A tryptophan on an exposed helix, with a phenylalanine and an isoleucine nearby, marked the binding site on the target, an integrase DNA-binding domain-containing protein from Nitrosomonas. All structures and outcomes here were computed, and none was measured.

Target sequence: MLTDTAIRNAKPKDKPYKMADSGGLYLLVKSAGKYWRMHYRYADKRKTLAIGVYPTVNLLSARKKRDEARDLLIKEIDPVLVKAISKQVKKYAHENTFQTIALEWHAKQSATWAESTSLAPI

Starting minibinder, 70 residues: DKEEKKEKILKEAFQFMKSLTPVFMKNLKSLGGDISPKQRRKKIRNFLELLIDFMQFVLEKVYKDDDDDQ

Predicted starting complex, target first:
Amino acid sequence: MLTDTAIRNAKPKDKPYKMADSGGLYLLVKSAGKYWRMHYRYADKRKTLAIGVYPTVNLLSARKKRDEARDLLIKEIDPVLVKAISKQVKKYAHENTFQTIALEWHAKQSATWAESTSLAPI
Amino acid sequence: DKEEKKEKILKEAFQFMKSLTPVFMKNLKSLGGDISPKQRRKKIRNFLELLIDFMQFVLEKVYKDDDDDQ
């Protein structure tokens, strides 16, 4: 498992490399920066979720996002699809009235995704 | 006026809904041929139900004041 010290002290090498945590979470260390990613399988395909950039997303936050993605996988929901939908909500959230409606709907739908292991909405 | 504002909201809702379709289709395509036709139909059905739920939510918000006036 990773520590804050190991992550902070990680330096770029000639080639990008990975520092594994647990549950498929790893830190990808590149010359351009340090990126949180998660390996997972969905519908028999190997997939990768981009979680965020260190240090904006710290170790604790990266682990929380991993756990949220793992909960979606238990419910047979693809985390990259959920992330893409969230992106669209944010993209369309610039008109005051529609923004409020879209954000309220997204909050309601996100709670539904969190509550049921038997739901497979997308 | 009120009716013009309702129309603008409905048009924005429609554009948002249109934007979700290619997002879903890209995700569905990424699953390839490894999912069965039955699983594929179920995922499409679930997406359509999500769109229906979204549009019902929008209609509820847009026309709530009409119900309150009665």

The binder's second helix lay against that tryptophan, Trp105, while its first ran from the target's Thr97 past Gln88 to Tyr42. Each variant was built on and compared with the template, the best design up to that point.

Ser30Glu with Asp53Tyr scored below the template. The binder's Ser30 had hydrogen-bonded to the target's Lys47, and Asp53 had made a hydrogen bond to Trp105 and a salt bridge to Lys108. The variant could not be placed reliably, leaving the fate of those contacts unknown.

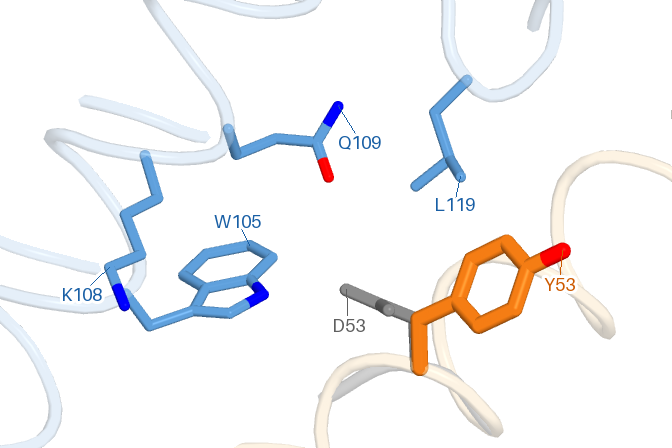
Asp53Tyr near target Trp105 and Lys108, with the old side chain gray, the new one orange and target residues blue. Here and below, any dashes link polar atoms that lie close in one sampled model; the text goes by what most predictions agree on, which may be fewer bonds.

Glu3Lys with Asn27Lys lowered predicted affinity. Glu3 had no stable contact, whereas Asn27 had hydrogen-bonded to the target's Asp78 and rested against Leu81. Lysine may have been too long for that spot despite its complementary charge, but no dependable complex emerged.

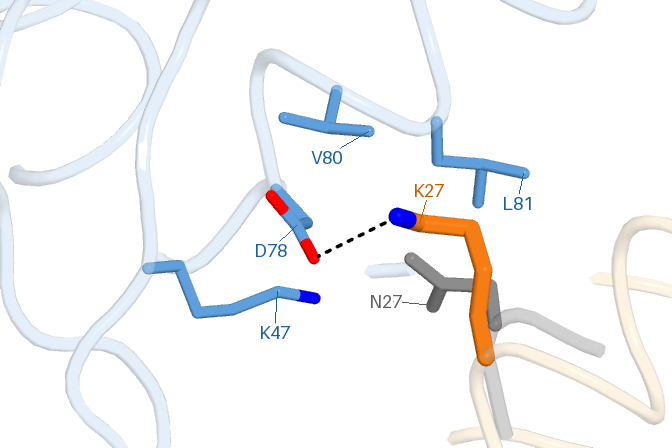
Asn27Lys beside target Asp78 and Leu81.

Glu12Asp scored about level with the template and was not kept. The shorter acid still lay against the target's Phe98 and still held a negative charge near Glu95. Elsewhere, binder Asn46 gained a hydrogen bond to the backbone of target Pro121.

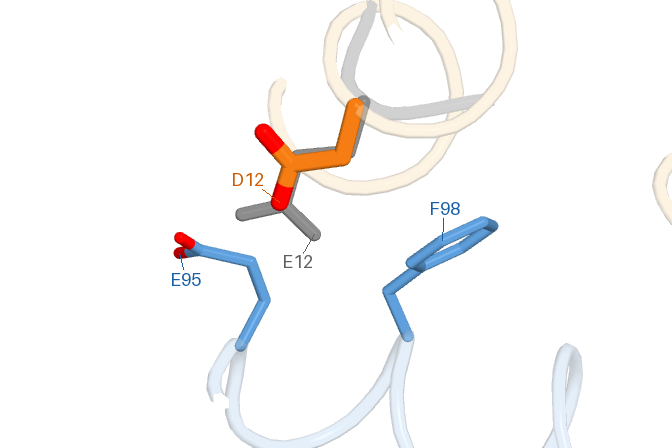
Glu12Asp beside target Glu95 and Phe98.

Glu12Met with Asp53Asn was computed to be favorable and became the template. Met12 packed against the target's Tyr92, Glu95 and Phe98, plausibly replacing charge repulsion with nonpolar contact. Asn53 kept the hydrogen bond to target Trp105 but lost the salt bridge to Lys108. Neither mutation was tested alone.

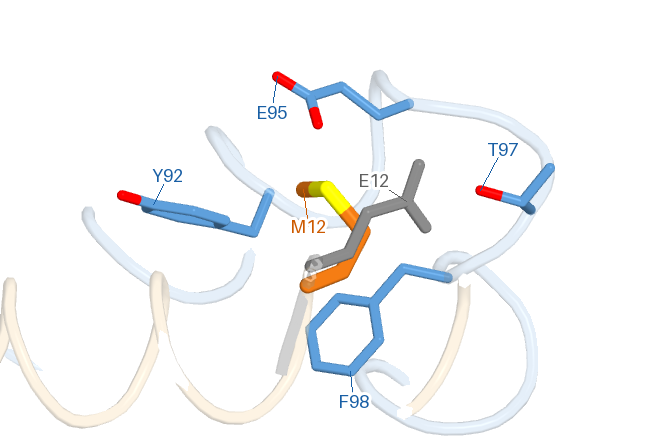
Glu12Met among target Tyr92, Glu95 and Phe98.

Lys6Arg with Glu49Ile raised predicted affinity, and both were carried forward. Neither position touched the target consistently, before or after. Binder Leu50 gained contact with target Ile122, while binder Asn53 lost its bond to Trp105. These shifts did not clearly explain the gain.

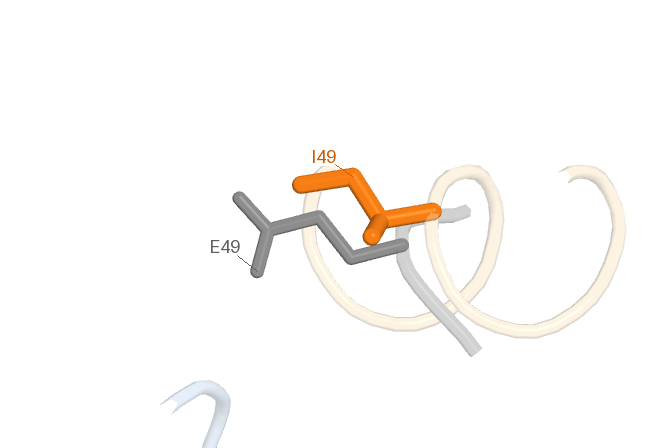
Glu49Ile, with no target residue near enough to draw.

Ala13Ile with Asn27Phe scored far below the template. Ala13 had sat against the target's Phe98, where isoleucine may have lacked room, and phenylalanine could not reproduce the hydrogen bond from Asn27 to target Asp78. No trustworthy model of the complex was available to check either idea.

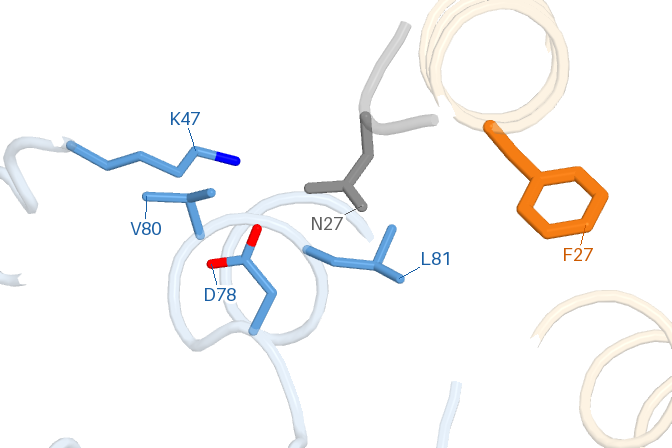
Asn27Phe overlaid on the template's pose, near target Asp78 and Leu81.

Gln15Arg, Phe16Arg and Phe24His together were computed to be strongly unfavorable. Phe16 had nestled among the target's Gln88, Val89, Tyr92, Phe98 and Trp105, while Gln15 had grazed target Tyr92 and Phe24 had met target Ile122. Burying a charge at position 16 was a likely cost, though the variant's placement was uncertain.

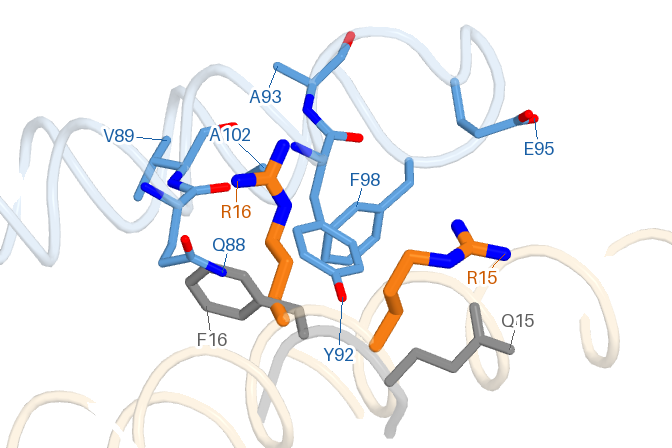
Phe16Arg and Gln15Arg overlaid on the template's pose, near target Gln88, Tyr92 and Phe98.

With Phe54Met, predicted affinity was lower. Phenylalanine had spanned the target's Phe98 and Trp105, but methionine reached only Trp105. A flexible chain apparently filled this aromatic patch less well than a flat ring.

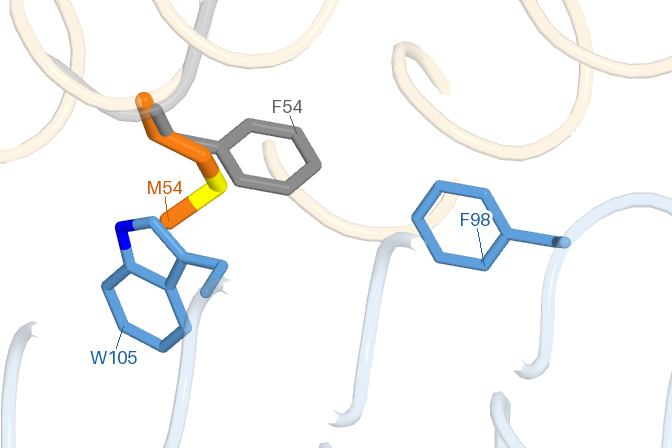
Phe54Met beside target Phe98 and Trp105.

Val58Ala scored above the template and replaced it. Both side chains only brushed the target's Ile101, and binder Ile9 lost its contact with that residue. The contacts offered no clear reason for the improvement.

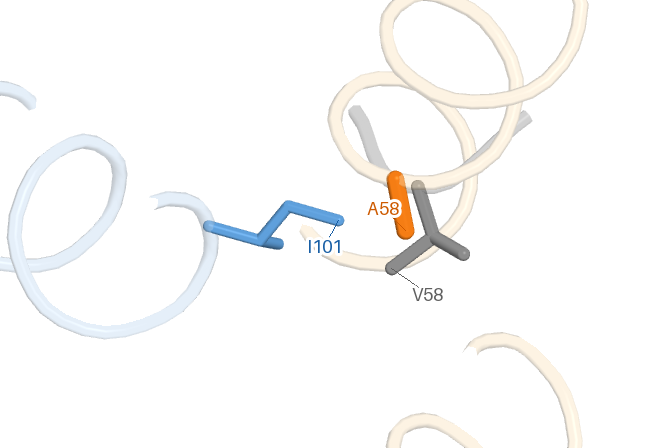
Val58Ala near target Ile101.

Phe54Trp gave much lower predicted affinity. Tryptophan kept the contacts that phenylalanine made in this template with the target's Phe98, Ile101 and Trp105, and added Ala102, but binder Met12 lost touch with target Tyr92. The larger ring may have disturbed the neighboring packing.

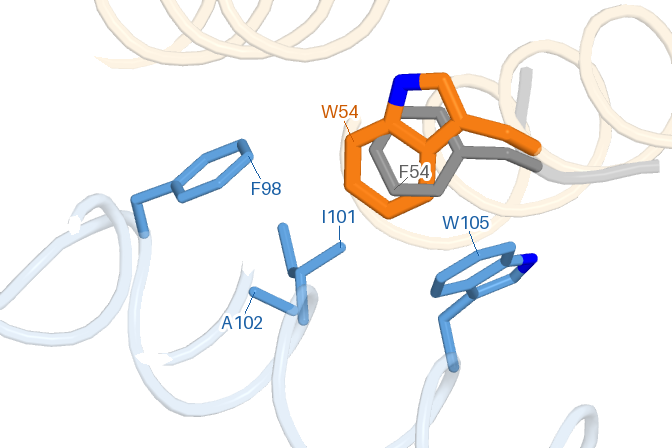
Phe54Trp among target Phe98, Ile101, Ala102 and Trp105.

Lys8Arg with Asn27Tyr scored far below the template. Position 8 skimmed the target's Thr97 either way. Tyr27 still hydrogen-bonded to target Asp78 and lay against Leu81, but hydrogen bonds from binder Ser30 to target Lys47 and from the binder's Gln15 backbone to target Tyr92 disappeared. The bulky ring may have displaced the first helix.

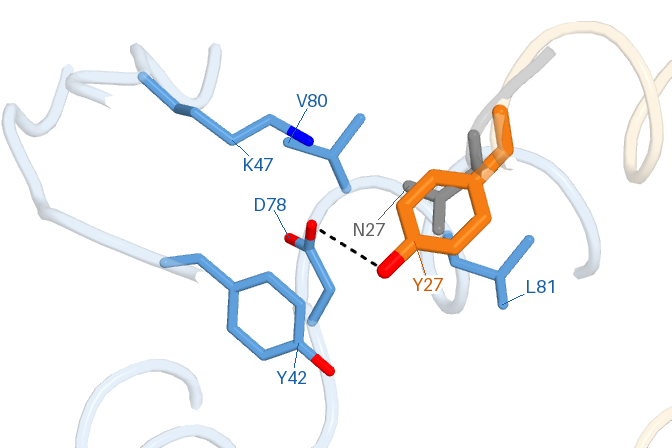
Asn27Tyr near target Lys47, Asp78 and Leu81.

The combination of Asn27Tyr, Lys42Arg and Phe57His was computed to be highly unfavorable. Tyr27 made the same contacts as in the previous variant, and the same hydrogen bonds vanished. His57 bonded to the backbone of target Ile101 but lost phenylalanine's contact with Lys108. Binder position 42 had no lasting contact.

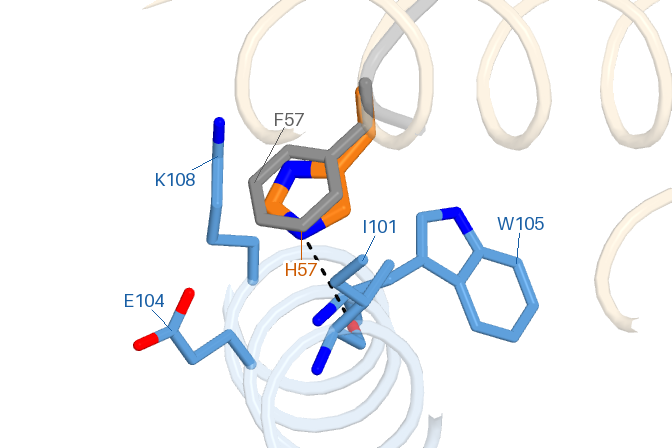
Phe57His among target Ile101, Glu104, Trp105 and Lys108.

Lys42Arg alone left predicted affinity essentially unchanged and was not adopted. Neither side chain engaged the target steadily, which suggested that the preceding loss came from binder position 27, 57 or both.

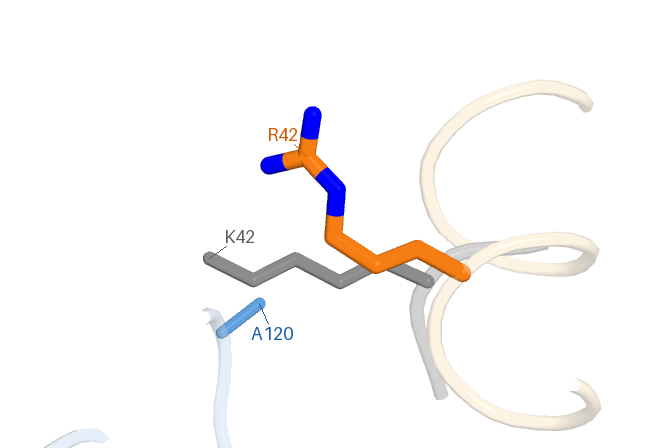
Lys42Arg near target Ala120.

Lys8Arg, Ile9Thr and Asp34Ser together scored above the template, and all were kept. Thr9 retained isoleucine's packing against the target's Thr97 and added a hydrogen bond to it. Ser34, in the binder's loop, traded a salt bridge with target Lys45 for a hydrogen bond to the backbone of Ala43, while Arg8 made only glancing contacts. Small hydroxyl side chains seemed to suit these polar edges, though no mutation could be credited individually.

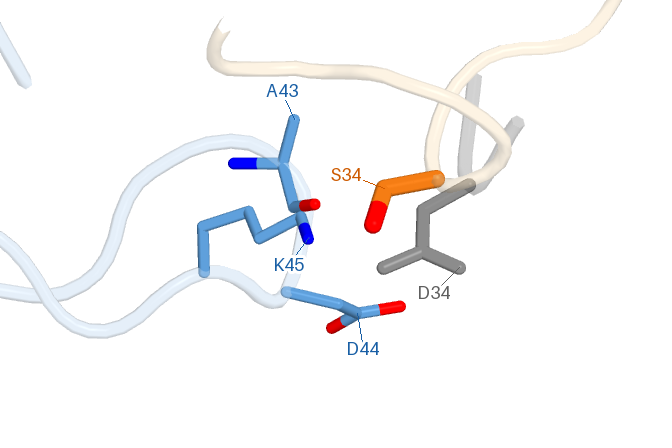
Asp34Ser beside target Ala43, Asp44 and Lys45.

For Leu31Phe, Phe57Val and Lys61Tyr, predicted affinity was far lower. Phe31 touched the target's Ala43 as well as Tyr42, but Val57 no longer reached target Trp105. Tyr61 lay against target Thr97, Thr100 and Ile101, without lysine's salt bridge to Glu104. The losses probably outweighed the new packing.

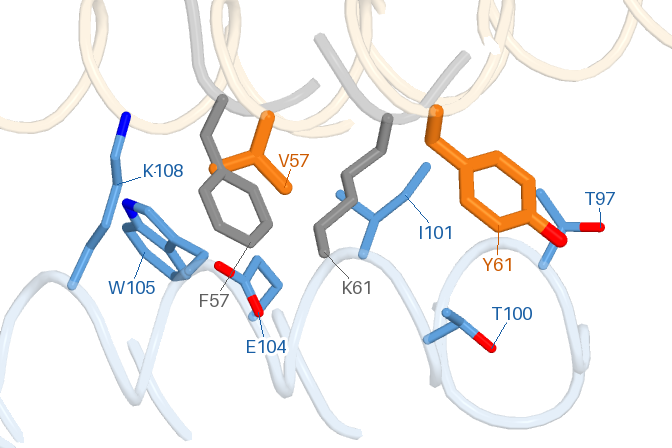
Phe57Val and Lys61Tyr near target Ile101, Glu104 and Trp105.

Ser30Asp with Ser34Asp was computed to be unfavorable. Asp34 restored the salt bridge to the target's Lys45 at the expense of the bond to Ala43, and Asp30 lost serine's hydrogen bond to target Lys47. Near these lysines, hydrogen-bond geometry may have mattered more than opposite charge.

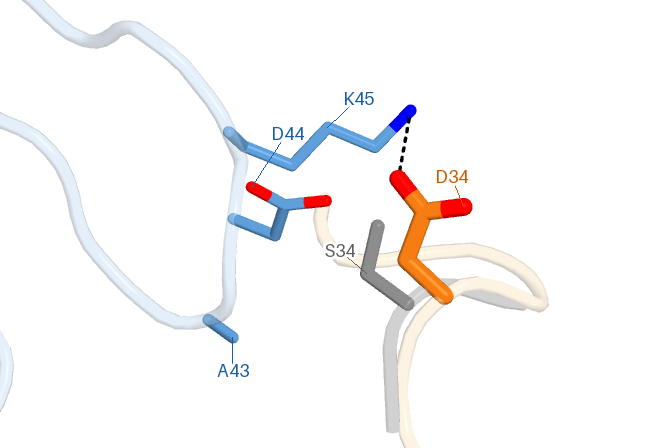
Ser34Asp beside target Ala43, Asp44 and Lys45.

Phe24Leu with Leu31Val scored far below the template. Leu24 lost phenylalanine's light contacts with the target's Leu81 and Ile122, while Val31 kept target Tyr42 and added Ala43. Binder Lys43 and Leu50 also let go of Ile122, so the ring at position 24 may have helped seat the target's C-terminal end.

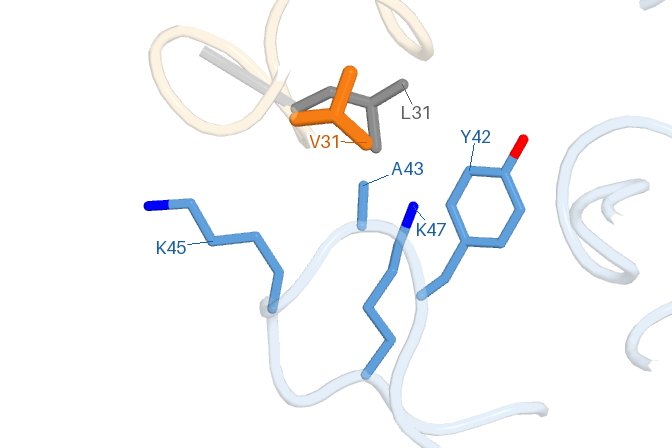
Leu31Val beside target Tyr42 and Ala43.

The best design overall carried Lys6Arg, Lys8Arg, Ile9Thr, Glu12Met, Asp34Ser, Glu49Ile, Asp53Asn and Val58Ala. It scored far above the starting design, and its interface was predicted with confidence.

Final sequence: DKEEKRERTLKMAFQFMKSLTPVFMKNLKSLGGSISPKQRRKKIRNFLILLINFMQFALEKVYKDDDDDQ

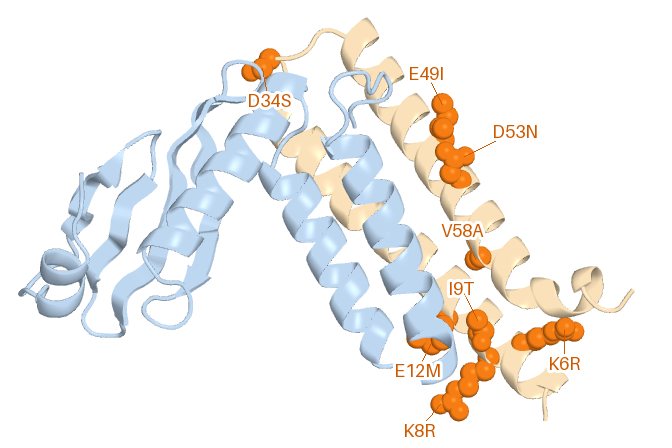
The whole final complex, with the target pale blue, the binder pale orange and side chains that differ from the start as orange spheres.

The predictions favored a binder with a nonpolar core, in which Phe16, Phe54 and Phe57 covered the target's surface around Phe98, Ile101 and Trp105, flanked by binder Met12 and Leu50. The evidence was cleanest at position 54, where phenylalanine scored above both methionine and tryptophan. Most other preferences rested on combined mutations, including an uncharged residue at position 12 near target Glu95 and the retention of binder Phe24 and Leu31.

Around that core, the predictions favored compact hydrogen-bonding residues: binder Thr9, Asn27, Ser30 and Ser34, facing target Thr97, Asp78, Lys47 and the Ala43 backbone, respectively. Binder Lys61 supplied a salt bridge to target Glu104. The changes to avoid, on this evidence, were replacing the core phenylalanines, putting a long or aromatic side chain at position 27, and putting an acid at position 30.